# Fitting a minibinder to a response regulatory domain

The starting design is an 84-residue helical minibinder that rests two helices against its target, a response regulatory domain-containing protein from Verrucomicrobiota.

Target sequence: MSMKPITVLIADDHTIVREGLRALLSLETDMEVVGEAANGHQAVAFANKLAPDVVVMDLSMPLLSGLDAISRIRECTPASTKILVLSSYDEHDYVQQARSLGASGYLVKQSDAHALATAIREIHQGHVYFKPIQPATLQHP

Starting binder: SSKLAEYFKFFLRTIVEVLRRKREKNGKEVDRLLELLEKGYDDLGDDEEGIIFKKILKVIKKRLKKIKNEEDFEQFIKFIKSLL

Predicted structure:
């Protein structure tokens, strides 16, 4: 039984996205947003400093791309820090690149709001989440 | 850009979910989110999409403030869903 919330770092270059994600995650009593990053360099620095349980990260950030940030975060955080990509792009190559660089999950923004919390919980528990819809209940072949 | 449109639809879904869970408590949170979104679009400055999204946000803010009962709320949710 865990009473400690899942700590989340949000990384996206749009203030709108960060505030929306913070509002959405505030509904989950088992989660706490502990930081926000506006670019890939900040994402790496804050992940290193905070060692959050989950980094929710967009791929198309300025200065340092989200793909480059994944590998750097992997290098400077413990294995218990998990990376969930939240992106507008649902292309096979991006998903494979994110996974090979060390992301534990990939979710598209077209997914419903419930899917974000589910993905965060799954990867925190050590599972992987690379299908953007339906948690374990229903999947398209 | 289509990225901003996808984020805008993401926020509309978020607003619906937040208000359905606990309308009275979460109404203040939605007001705060709408204010921040309006400021964010002023800062980002997408000529065509930014103008449209700002107009829609103003309508959402006005309608949210007018919700007094369950009928008003269901009409508000219908309006939001029509934008998706």
């Amino acid at each position: 039984m865990s009473m400690k919330p899942i700590t989340v770092l949000i990384a996206d270059d749009h203030t709108i996205v960060r505030e929306g994600l913070r509002a959405l995650l505030s509904l989950e009593t088992d989660m706490e947003v502990v930081g926000e990053a506006a670019n890939g360099h900040q994402a790496v620095a804050f992940a290193n400093k905070l060692a959050p349980d989950v980094v929710v990260m967009d791929l198309s950030m300025p200065l340092l791309s989200g793909l480059d940030a994944i590998s750097r975060i992997r290098e400077c955080t413990p294995a218990s820090t998990k990376i969930l990509v939240l992106s507008s792009y649902d292309e096979h190559d991006y998903v494979q690149q994110a996974r090979s660089l060390g992301a534990s999950g990939y979710l598209v923004k077209q997914s419903d709001a419930h899917a974000l919390a589910t993905a965060i919980r799954e990867i925190h528990q050590g599972h992987v989440y690379f299908k953007p819809i339906q948690p374990a209940t229903l999947q398209h072949p | 850009s289509s990225k901003l449109a996808e984020y805008f639809k993401f926020f509309l879904r978020t607003i619906v979910e937040v208000l359905r869970r606990k309308r009275e408590k979460n109404g203040k949170e939605v007001d705060r989110l709408l204010e921040l979104l309006e400021k964010g679009y002023d800062d980002l400055g997408d000529d065509e999409e930014g103008i449209i999204f700002k107009k829609i946000l103003k309508v959402i803010k006005k309608r949210l403030k007018k919700i007094k009962n369950e009928e008003d709320f269901e009409q508000f949710i219908k309006f939001i869903k029509s934008l998706l």

The binder's first helix runs from the target's acidic D13 and D58, across hydrophobic V17, L21 and L24, to L27 and E28. Its second helix touches the target's I16 and E19.

Nothing here is measured in a lab: the structures are computed, and each outcome reflects a model's assessment of the interface. Every variant is built from and compared with the incumbent, the best design so far.

## The ends of the binding face

Binder R21 lies against target L27 and salt-bridges to E28, while binder Y41 touches target I16. Suppose R21F and Y41K were present. Would the model expect a poorer binder?

Result: Yes, a poorer one, with no reliable placement on the target. Phenylalanine cannot make the salt bridge and lysine puts charge beside a hydrophobic residue, so either could be responsible.

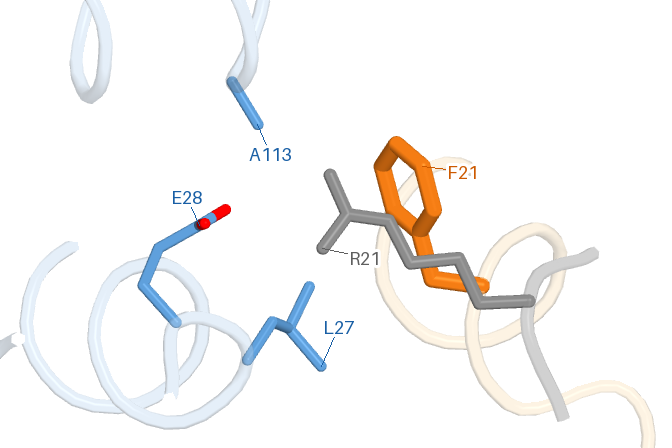
R21F near target L27, E28 and A113, with the old side chain gray, the new one orange and target residues blue. Here and below, any dashes link polar atoms that lie close in one sampled model; only those that persist from model to model count as bonds in the text.

Binder K3 pairs with target D13 and D58, touches H14 and hydrogen-bonds to the S60 backbone. Quick sanity check on K3Y: predicted gain, loss, or wash?

Result: Loss. The model finds no convincing pose, perhaps because a bulky ring fits this polar corner badly.

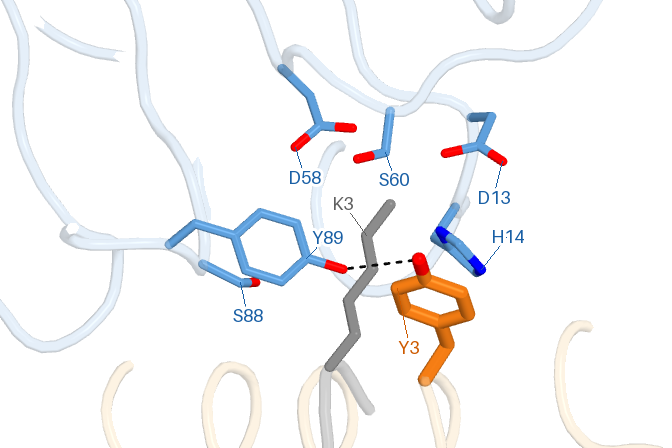
K3Y among target D13, H14, D58 and S60.

Binder R21 meets target L27 and E28, Y41 contacts target I16, and G40 only grazes it. What do R21W, G40I and Y41M do to predicted affinity?

Result: They reduce it, leaving the placement uncertain. The salt bridge may matter, but the added bulk at 40 and the missing ring at 41 are also suspects.

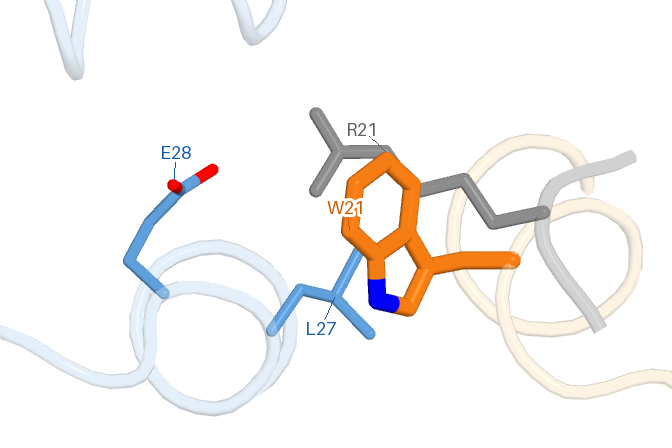
R21W beside target L27 and E28.

Binder K3 pairs with target D13 and D58. Nearby, binder Y7 hydrogen-bonds to target D12, D58 and K109 and touches H14 and V17. What happens to modelled binding in the K3E, Y7N variant?

Result: It goes up, and both edits carry forward. N7 hydrogen-bonds to target H14 and K109, while binder F10 gains contact with target L86. E3 sits near two like charges, so the smaller N7 may be helping the helix settle despite it, though neither edit is tested alone.

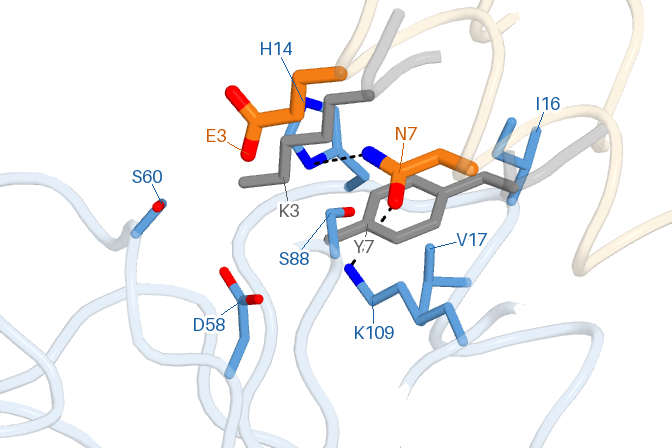
Y7N and K3E near target H14, V17, D58 and K109.

## The middle of the first helix

Binder R13 hydrogen-bonds to the target's K109 backbone and touches Q110, while binder T14 faces target G20 and L24. Is the R13T, T14F variant predicted to bind more strongly?

Result: No, far more weakly, and without a dependable pose. Phenylalanine may crowd the target helix, although shortening R13 could also hurt.

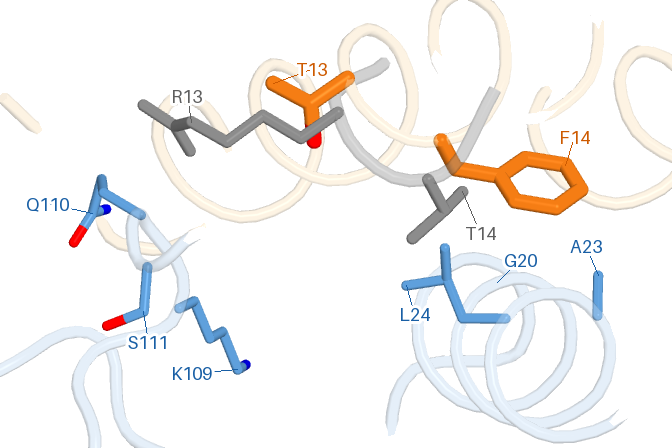
T14F and R13T near target G20, L24, K109 and Q110.

Binder T14 sits against target G20 and L24. In which direction does T14A shift predicted affinity?

Result: Upward, making this the incumbent. A14 keeps both contacts, and binder F10 now reaches the same two target residues. Alanine favors helices, and its small size probably allows a closer approach.

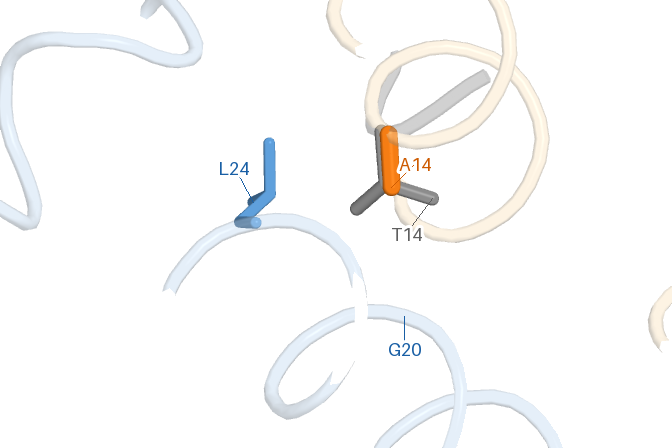
T14A facing target G20 and L24.

Binder F10 is surrounded by target V17, G20, L21, L24, L86 and K109. Suppose F10D were present. Would the modelled binder be poorer?

Result: Yes, much poorer, with no trustworthy pose. Aspartate would leave this largely hydrophobic pocket underfilled and bring in a charge that is costly to bury.

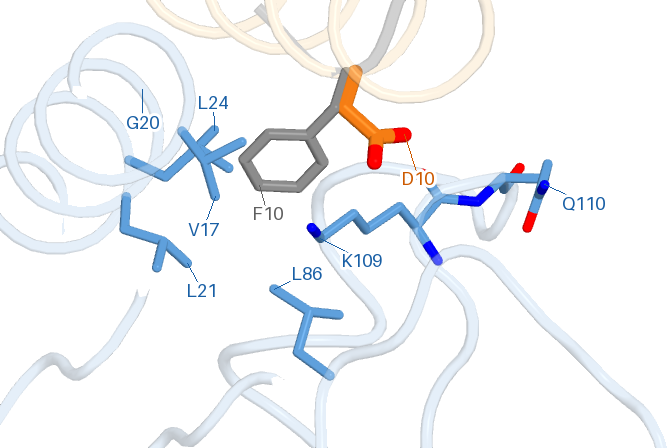
F10D overlaid on the incumbent's pose, among target V17, L21, L24 and L86.

## Contacts along both helices

Binder V18 touches target A23 and L27, K39 salt-bridges to target E19, and D43 hydrogen-bonds to the backbone of target T15 and I16. Are V18N, K39R and D43A together a predicted gain, loss, or wash?

Result: Gain, and all three stay. N18 hydrogen-bonds to the target's A23 backbone, R39 lies against E19, and A43 nestles against T15 and I16. The new hydrogen bond may help, but the credit cannot be divided here.

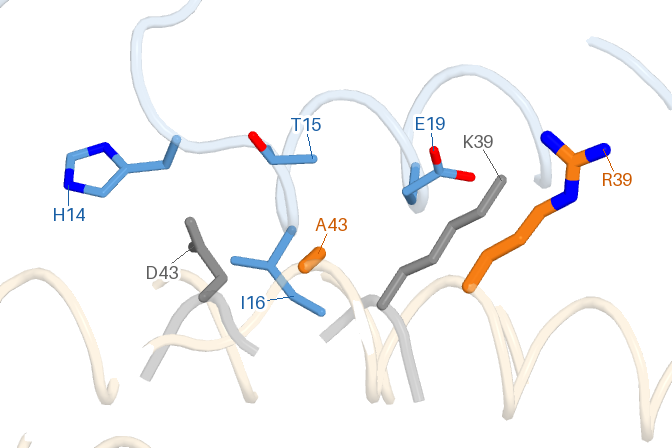
D43A and K39R near target T15, I16 and E19.

Binder N7 hydrogen-bonds to target H14 and K109, R13 touches target Q110, and N18 bonds to the target's A23 backbone. What do N7E, R13Y and N18F do to expected affinity?

Result: They reduce it sharply. E7 forms a salt bridge with target K109, Y13 reaches D112 and A113, and F18 touches L27. These contacts apparently fail to replace the hydrogen bonds of the two asparagines.

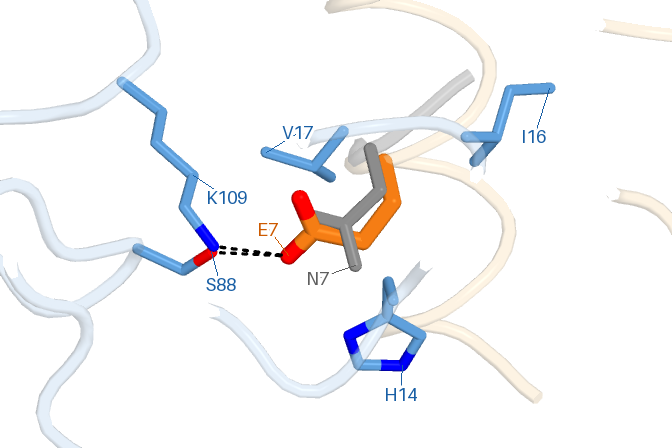
N7E near target H14, V17 and K109.

Binder F11 covers target I16 and E19, and A43 rests on target T15 and I16. What happens to predicted binding with F11I and A43D?

Result: It falls a long way. D43 regains its backbone hydrogen bonds, but I11 keeps only target I16, and binder E3 and N7 stop packing against target H14. The lost ring is a plausible cause, though the aspartate may contribute.

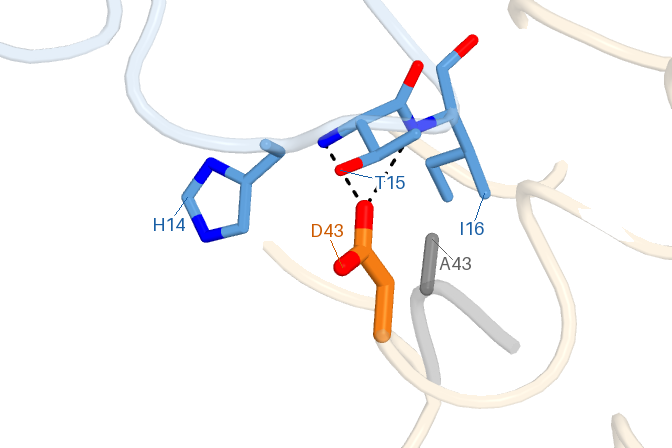
A43D near target H14, T15 and I16, with the old binder overlaid on the new pose.

Binder E6 hydrogen-bonds to target Q110, and E17 lies along target L24, L27 and A113. Does the model make the E6I, E17K variant a stronger binder?

Result: No, a weaker one, in a shifted pose. I6 touches target S88, K109 and Q110, while K17 leaves its predecessor's partners for H114. The shift may be costly, since binder N7 loses target H14.

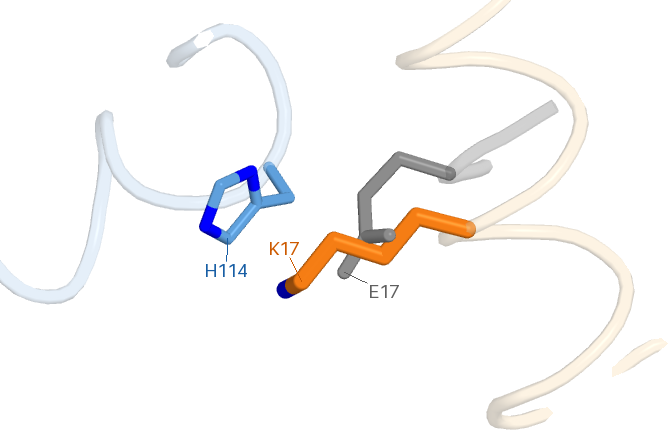
E17K beside target H114, with the old binder overlaid on the new pose.

Binder N18 hydrogen-bonds to the target's A23 backbone and touches L27. Which way does N18A move computed affinity?

Result: Downward. A18 still touches target L27, but the hydrogen bond disappears, as does binder K22's contact with L27. This single edit suggests that the asparagine's amide is useful.

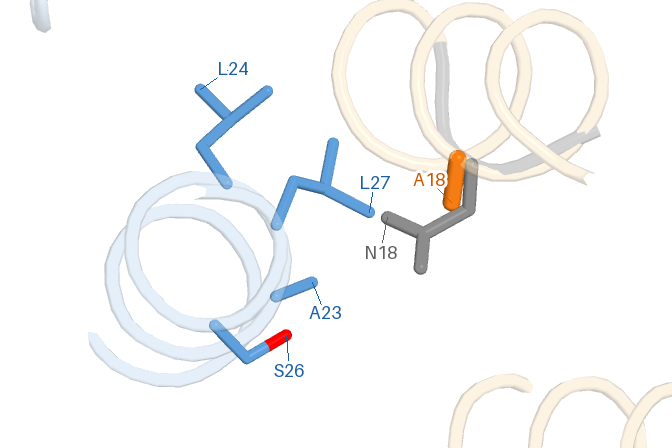
N18A near target A23 and L27.

## Along the target's helix, from I16 to L27

Binder F10 occupies the pocket lined by target L21, L24 and L86, while F11 covers target I16 and E19. Suppose F10L and F11L were present. Would predicted binding be poorer?

Result: Yes, by a wide margin. L10 no longer reaches target L24 or L86, and L11 loses E19. Hydrophobicity alone seems insufficient without the reach of the rings.

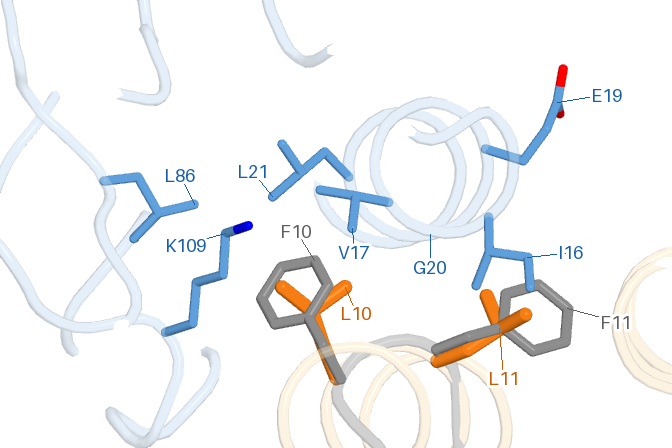
F10L and F11L near target I16, E19, L21 and L86.

Binder F10 sits in that same pocket, and K22 leans on target L27. Are F10A and K22Q a modelled gain, loss, or wash?

Result: A large loss, with no credible pose. An emptied pocket would fit the other results at position 10, although K22Q is not tested separately.

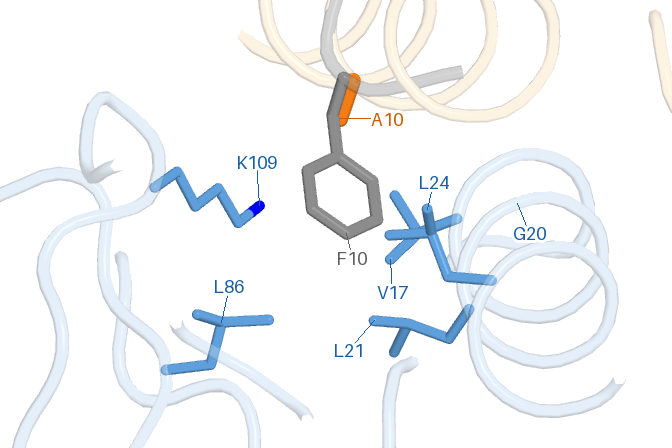
F10A among target V17, L21, L24 and L86.

Binder R21 hydrogen-bonds to the target's L27 backbone and pairs with E28, while A43 touches target T15 and I16. What do R21H and A43T do to predicted affinity?

Result: They reduce it greatly. The binder shifts, and neither new residue holds a consistent contact. Histidine probably lacks arginine's reach and charge, while threonine may be awkward in alanine's place.

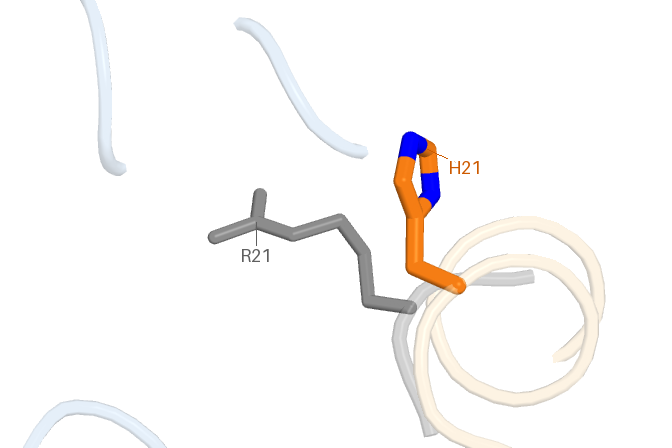
R21H with the old binder overlaid on the new pose, and no target residue near enough to draw.

Binder A14 faces target G20 and L24, and E17 touches target L24, L27 and A113. What happens to expected binding in the A14W, E17S variant?

Result: It drops steeply, and the model cannot place the binder with confidence. Tryptophan probably overfills a space that suits alanine, and serine may give up useful packing.

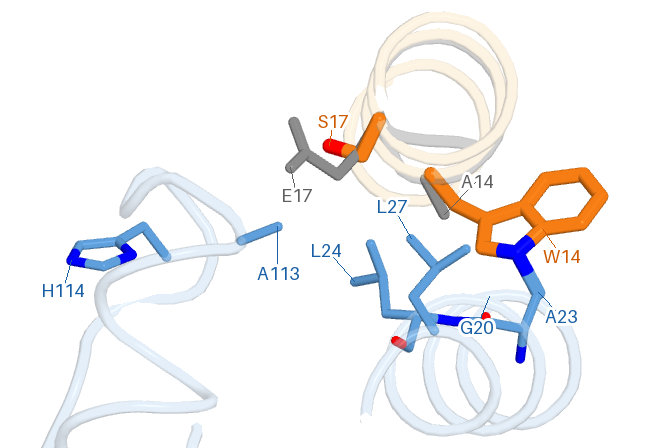
A14W and E17S near target G20, L24, L27 and A113.

## The rim and outer surface

Binder E29, in the second helix, and K68, in a loop, make no lasting contact with the target. Is the E29M, K68R variant a stronger binder in the model?

Result: Yes, stronger, and both edits are kept. Neither new residue steadily touches the target, so the contacts do not explain the gain.

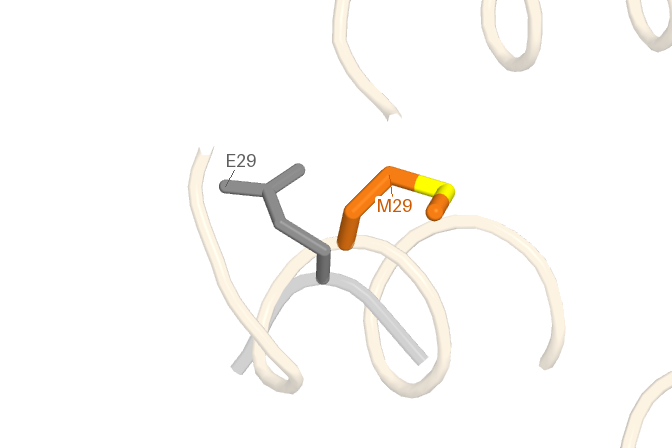
E29M, with no target residue near enough to draw.

Binder E6 hydrogen-bonds to target Q110, while Q75, in the fourth helix, has no consistent partner on the target. In which direction do E6I and Q75E shift predicted affinity?

Result: Neither; it stays about level, and the incumbent stands. I6 trades the hydrogen bond for packing on target S88 and K109, and E75 remains out of contact. This tolerance points to E17K as the likelier problem in the earlier E6I variant.

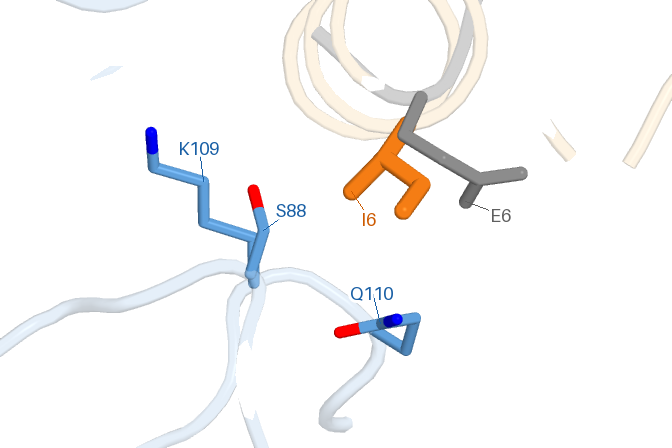
E6I near target S88, K109 and Q110.

## What this target wants

The best design carries K3E, Y7N, T14A, V18N, E29M, K39R, D43A and K68R. It has a confidently modelled interface and is predicted to bind far better than the start.

Final binder: SSELAENFKFFLRAIVENLRRKREKNGKMVDRLLELLERGYDALGDDEEGIIFKKILKVIKKRLKKIRNEEDFEQFIKFIKSLL

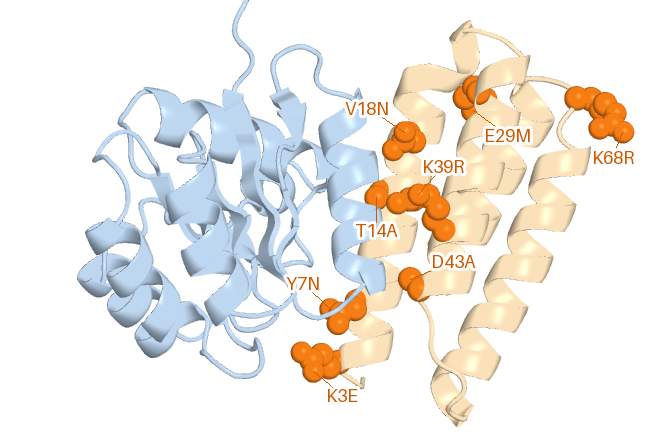
The final complex, with the target pale blue, the binder pale orange and side chains changed from the start as orange spheres.

The predictions favor a large aromatic side chain at binder position 10, filling the pocket around target V17, L21, L24 and L86, and tiny alanine at 14, opposite target G20. They also favor asparagine at 18, hydrogen-bonding to the target's A23 backbone.

Evidence from combined edits supports binder N7 at target H14 and K109, F11 over I16 and E19, E17 along L24 and L27, and R21 at E28. On the second helix, the favored design sets R39 against target E19 and small A43 against T15 and I16. Binder position 6 appears more forgiving.

The predictions argue against shrinking or charging binder position 10, placing rings at 3, 14 or 21, and assuming that an extra salt bridge or hydrogen bond must improve the fit.